Designing a minibinder for the Two component regulator three Y domain-containing protein

Target sequence: MFKKAIVPLFSTVLLISGCGNEPSKVDTKEKVEQNKKDEKDKEAKPLVINEVKINKINEKTLKVDTKVEGEGVEYAYYIHKDKEVIKKIGYQSNPSLTYDIEGSGAYKVKVYVRDKNGKMNSRFTEEIKMGK

Starting binder: QNFFINFKIKKFNINKNNIYNYIYYYFQQIYQQFQQQQQQQGQEQSKEDKKKRLQDLMFEVMDQILDQIDDEEVDQKAIEIGNRLRERILALIQ

Predicted starting complex, target first:
Amino acid sequence: MFKKAIVPLFSTVLLISGCGNEPSKVDTKEKVEQNKKDEKDKEAKPLVINEVKINKINEKTLKVDTKVEGEGVEYAYYIHKDKEVIKKIGYQSNPSLTYDIEGSGAYKVKVYVRDKNGKMNSRFTEEIKMGK
Amino acid sequence: QNFFINFKIKKFNINKNNIYNYIYYYFQQIYQQFQQQQQQQGQEQSKEDKKKRLQDLMFEVMDQILDQIDDEEVDQKAIEIGNRLRERILALIQ
């Protein structure tokens, strides 16, 4: 018989047996989801990004504005230039970011949001061309 | 403290087939370390304080995971999984 009880059994079977941890998710998911949904609707509001906007303020400055439904929302901004992340601005409470560019290129910003209840969401702005 | 310094998520080809196991593994690791710290401090912390601290730890794990994801579909799936697992783990705090 094919018994390989060496390395994968020790580390991956314990974790990858997540199937075992997930079976209640498949069969009882519908019922558990209903109960959790009721509790979730009662205790925590969803964290929804309604809009992300990116605008050119001047030749070297862009502004990102985010509209979010949530409680105690914080915002992080990952600045992309030509599909490469060039700057990460950590979580802050301001839904508006003003950023001085680092050269000409196609810019977009990935906005990450989180609330006081531990929920996260994210959305890209549109892409804008900055500089020549 | 120290486990945050050593808790660097290895660069890995994260895709939609492995993202659940990836998040689950690291959430398990952070939860185990959280429980060890709880044992040291005893029961002086309120339930709310314990939840906030664990929530912050799991956010830091998510930051490292999301930093490695270039695909938007995988990124959104990671966020959904993280939200669901975090909610379940936070519910264990009494």

Nothing here is measured in a lab: a model predicts every structure and every effect.

Round 1. What does D67T, in the binder's second helix, do to binding? Prediction: binding is reduced. D67 forms a salt bridge with the target's K88, whereas threonine only grazes Y78 and K88, and the binder shifts. Losing the negative charge opposite a lysine is the likely cost, and D67 stays.

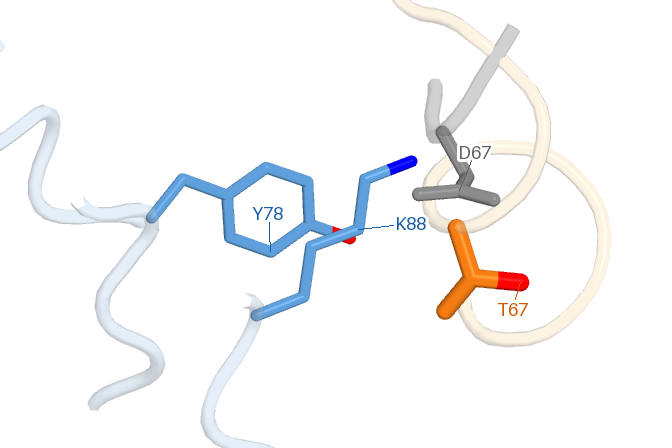
D67T beside target Y78 and K88, with the old side chain gray, the new one orange and target residues blue. In every panel, a dashed line is a polar contact in that particular model; only those that persist from model to model count as bonds in the text.

Round 2. How does E72L, in the third helix, fare? Prediction: it is strongly deleterious. E72 rests against the target's F124. Leucine might seem a natural partner for that ring, but the model cannot place the variant with confidence, so there are no reliable new contacts to interpret. E72 stays.

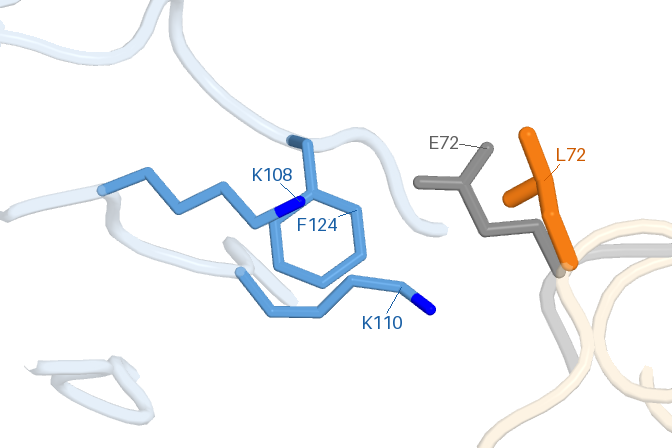
E72L laid onto the earlier design's pose, with target K108, K110 and F124.

Round 3. What follows from F59S in the second helix? Prediction: binding is essentially unchanged. F59 lies against the target's R114, G118 and M120, which the small serine only brushes in a shifted pose. The ring appears to matter less than its contacts suggest. With nothing gained, the edit is not kept.

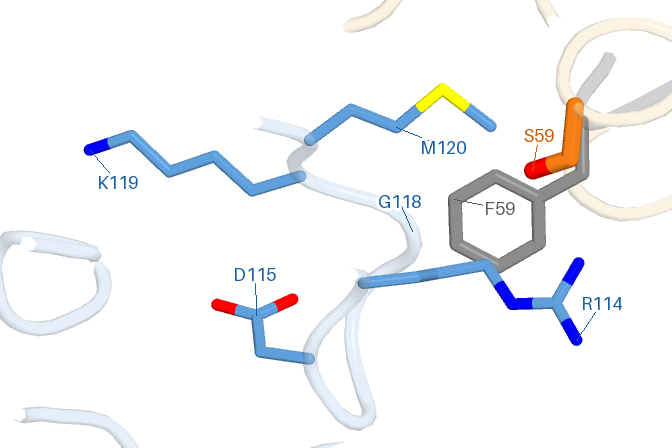
F59S with target R114, D115, G118, K119 and M120.

Round 4. What about Q55Y, one turn earlier in that helix? Prediction: the variant is less likely to bind. Q55 hydrogen-bonds to the target's backbone at K116 and G118. Tyrosine still touches G118 but bonds to the backbone of D115 instead. The pose moves, bringing binder Y20 against target G20 and binder Y25 against target L9. The slim, flexible amide probably fits this turn of the target better, and Q55 stays.

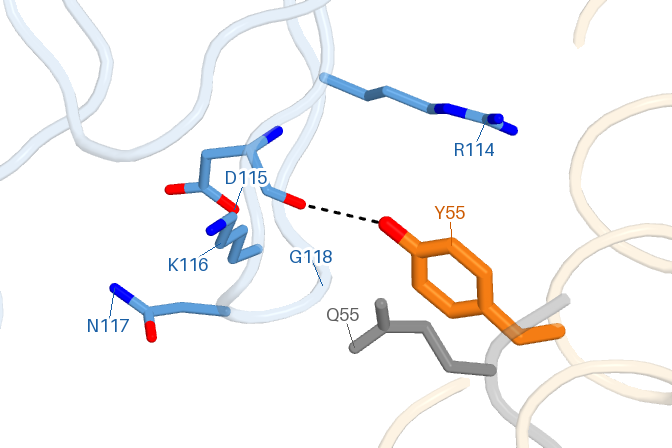
Q55Y with target R114, D115, K116, N117 and G118.

Round 5. What is the effect of R84G in the third helix? Prediction: it is neutral. Neither residue makes a lasting contact with the target. As the binder shifts, its D63 gains a salt bridge with target R114, and its D67 gains a backbone hydrogen bond and packing with target K88. These extra contacts bring no net benefit, and R84 stays.

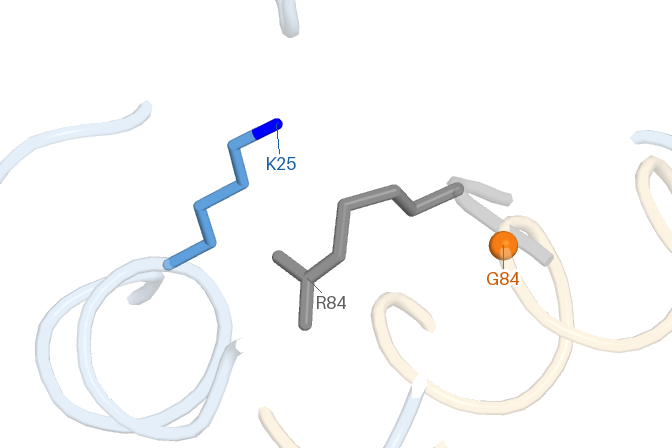
R84G with target K25.

Round 6. How does the model respond to D49E in the second helix? Prediction: binding is improved. The pose changes, but neither acid holds a contact with the target, so contacts do not explain the gain. Glutamate generally suits a helix better than aspartate and may steady the binder. D49E is carried forward into the best design so far.

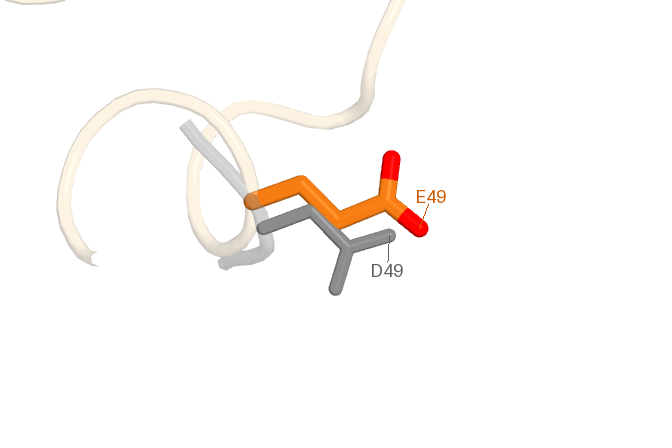
D49E, with no target residue close enough to draw.

Round 7. What happens with R53Q, a turn further along? Prediction: it is harmful. The edit removes a positive charge and the binder moves, yet neither side chain engages the target steadily. The interface offers no clear reason for the loss, and R53 stays.

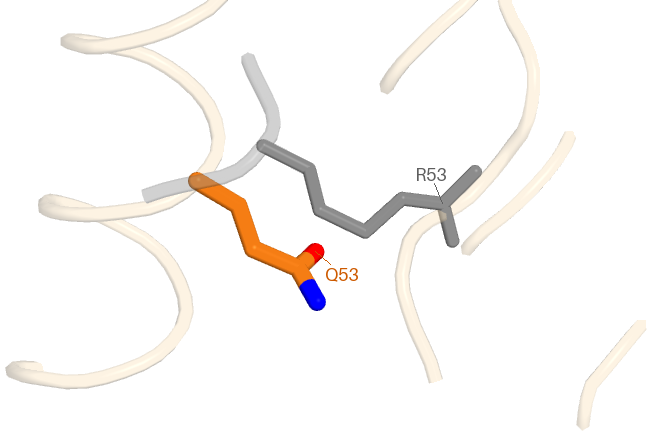
R53Q, with no target residue close enough to draw.

Round 8. What does N21A do in the first helix? Prediction: binding is reduced. The binder's N21 lightly touches the target's I16, C19 and G20. Alanine loses these contacts, while in the altered pose binder R86 settles against target M120. Even a light touch from asparagine may be useful here, and the edit is dropped.

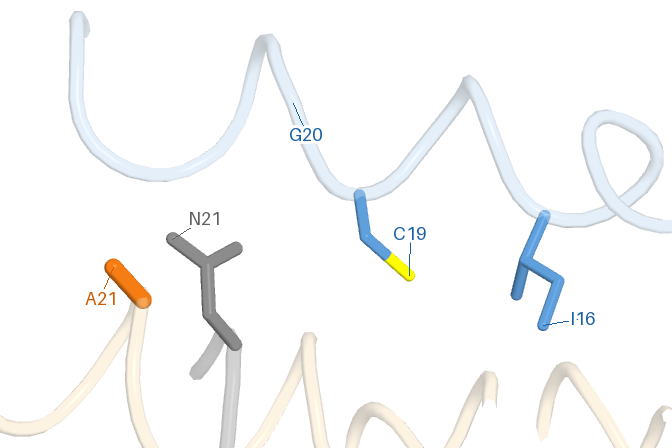
N21A with target I16, C19 and G20.

Round 9. And Y20E, at the neighboring binder position? Prediction: it is deleterious. Y20 nestles against the target's L15 and P23, whereas glutamate keeps no steady contact and the pose changes. A charged side chain is probably a poor substitute for an aromatic ring against these nonpolar residues. Y20 stays.

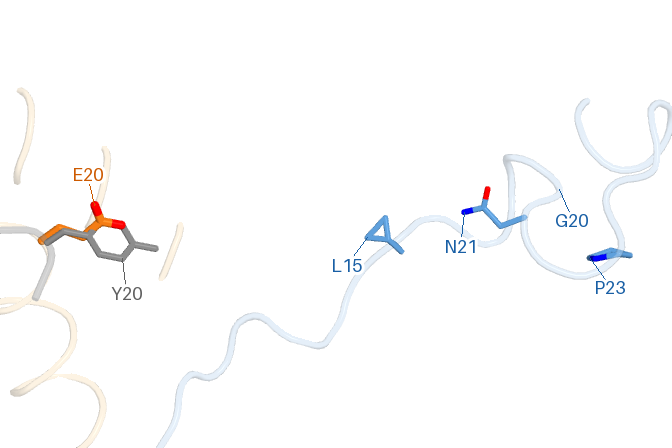
Y20E with target L15, G20, N21 and P23.

Round 10. How does E72F fare in the third helix? Prediction: the variant is far less likely to bind. In the best design so far, E72 both touches the target's F124 and forms a salt bridge with its K110. Phenylalanine keeps the F124 contact in a shifted pose but cannot pair with the lysine. Together with E72L, this suggests that the site favors an acid over a hydrophobic side chain. E72 stays.

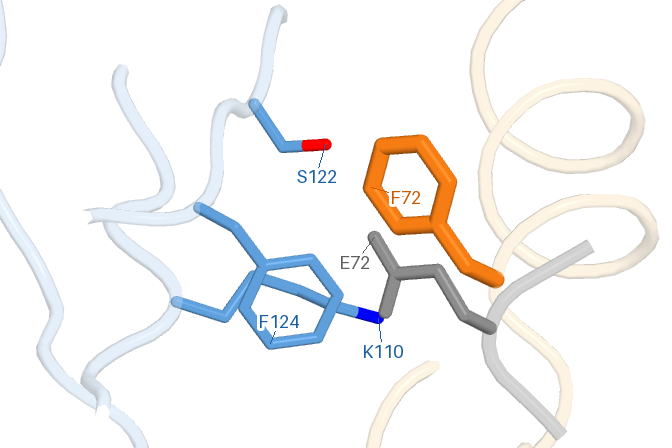
E72F with target K110, S122 and F124.

Round 11. What comes of M62Y in the second helix? Prediction: binding is greatly reduced. Both methionine and tyrosine press against the target's M120. With tyrosine the binder shifts, so that its I79 loses contact with target N121 and its R86 comes to rest on target G118. The broad, rigid ring may fit poorly where a flexible methionine can adapt. M62 stays.

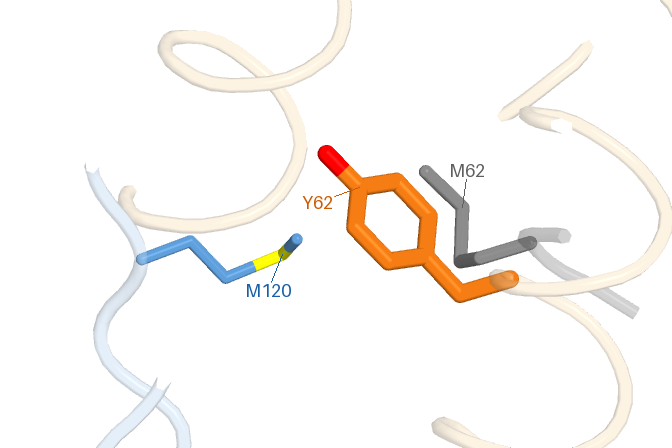
M62Y with target M120.

Round 12. What does N21W do in the first helix? Prediction: it is harmful. Tryptophan makes fuller contact with the target's I16 and C19 than asparagine does, but no longer brushes G20, and the pose moves. Since both a small and a large nonpolar replacement lose ground, asparagine's polarity or shape may matter more than contact area. The binder keeps N21.

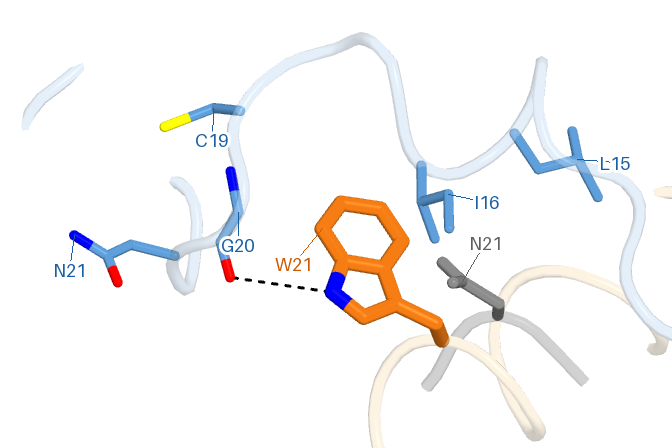
Binder N21W with target L15, I16, C19, G20 and N21.

Round 13. What is the effect of L92V, late in the third helix? Prediction: binding is reduced. Neither residue has a lasting target contact, although the pose changes. Valine branches close to the backbone and is less suited to helices, so the cost may lie within the binder. L92 stays.

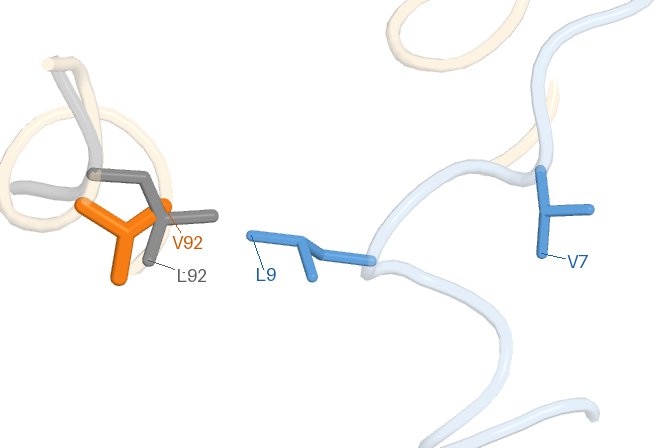
L92V with target V7 and L9.

Round 14. How about Y31F in the first helix? Prediction: the variant is less likely to bind. Only a hydroxyl group is removed, and neither ring holds on to the target. The binder shifts, but its contacts leave the result unexplained. Y31 stays.

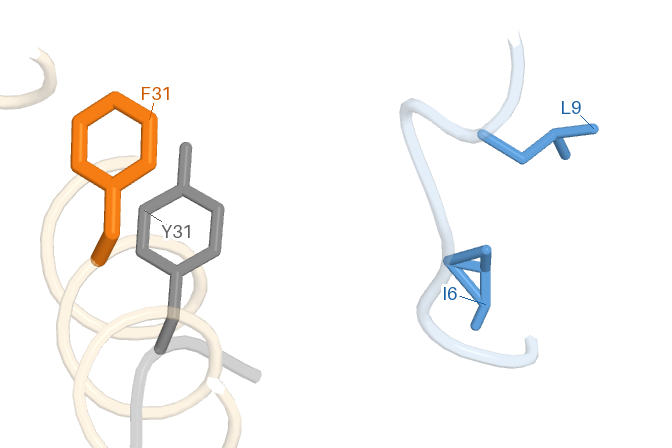
Y31F with target I6 and L9.

Round 15. What follows from Q94M at the binder's C-terminus? Prediction: it is deleterious. A polar side chain becomes a nonpolar one and the pose moves. Neither makes steady contact with the target, so the cause is unclear. The edit is dropped.

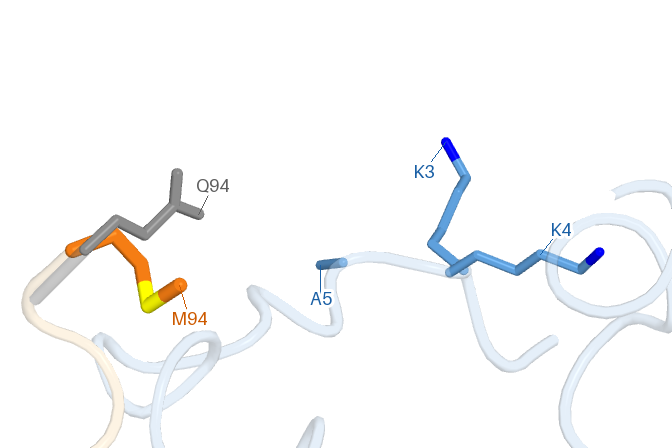
Q94M with target K3, K4 and A5.

Round 16. What does D75E do in the third helix? Prediction: it is beneficial. Like aspartate, glutamate forms a salt bridge with the target's K110 and both hydrogen-bonds to and leans on its Y112. The pose adjusts, and binder D67 gains a hydrogen bond to target Y78. The extra methylene may preserve the same pairing while letting the binder sit more comfortably. D75E joins D49E in the best design so far.

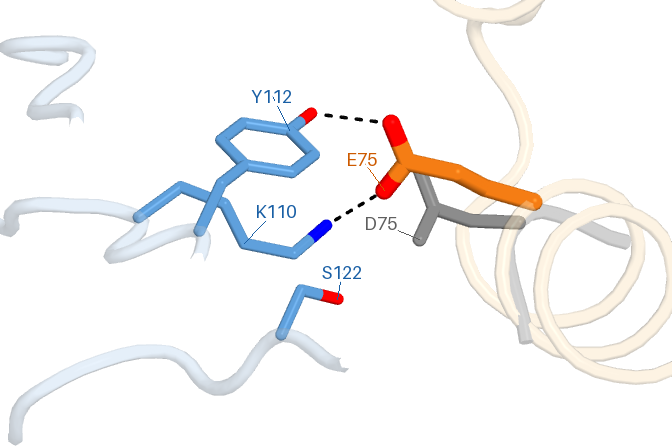
D75E with target K110, Y112 and S122.

Round 17. How does L90K fare, further along the same helix? Prediction: binding is improved. Leucine has no steady partner on the target, while lysine hydrogen-bonds to the backbone of target N117. In the new pose binder E72 also forms its salt bridge with target K110, a contact that comes and goes between designs. Lysine's long reach and terminal amine plausibly add an anchor on the target's loop. L90K is carried forward.

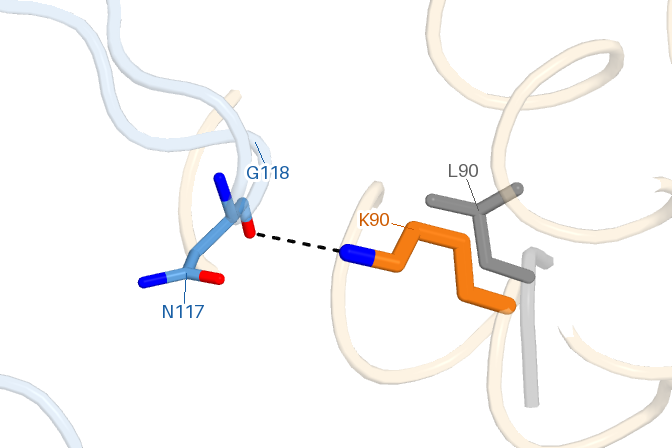
L90K with target N117 and G118.

Round 18. What happens with N2H, near the binder's N-terminus? Prediction: it is harmless but brings no gain. The pose shifts, and neither asparagine nor histidine engages the target, consistent with a position that contributes little. N2 stays.

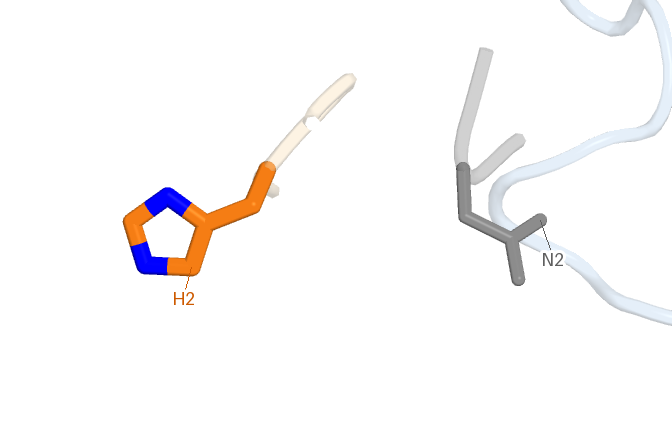
N2H with the old binder laid onto the new pose and no target residue close enough to draw.

The best design overall carries D49E, D75E and L90K. It is predicted to be far more likely to bind than the starting binder, and the model is confident in its interface.

Final binder: QNFFINFKIKKFNINKNNIYNYIYYYFQQIYQQFQQQQQQQGQEQSKEEKKKRLQDLMFEVMDQILDQIDDEEVEQKAIEIGNRLRERIKALIQ

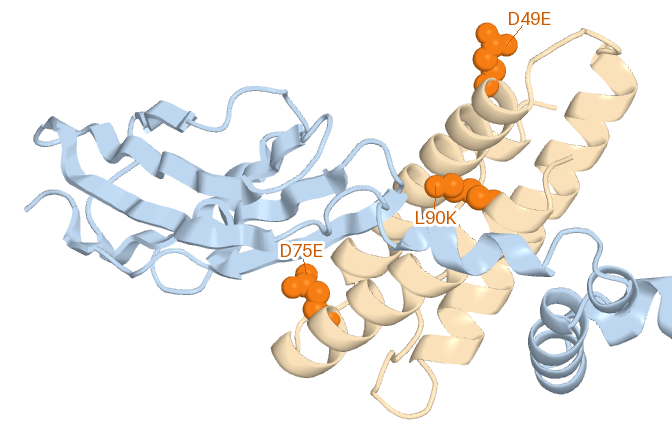
The whole final complex, with the target pale blue, the binder pale orange and the side chains that differ from the start as orange spheres.

What does this target want from a binder? The predictions favor acids facing the lysines on its strands: binder D67 opposite K88 and Y78, E72 opposite K110 and F124, and E75 opposite K110 and Y112. At position 75, glutamate is preferred to aspartate. They also favor flexible hydrogen-bond donors along the backbone of the target's K116 to G118 turn, supplied by binder Q55 and K90. Binder R86, N83 and Q76 extend these bonds to target G118, M120 and S122, though no edit tests them.

Nonpolar side chains complete the modelled interface. Binder F59, M62 and I79 gather around target M120, and binder L66 rests on target Y112. Position 62 favors methionine over tyrosine, while position 59 tolerates serine. In the first helix, the predictions favor keeping Y20 and N21, which lie near the target's L15 and I16.

The edits most strongly disfavored are hydrophobic replacements at binder position 72 and tyrosine at 62. The predictions also argue against threonine at 67, tyrosine at 55, glutamate at 20, and alanine or tryptophan at 21. Positions without target contacts deserve care too, since the model prefers glutamate at 49 and the original residues at 31, 53, 92 and 94.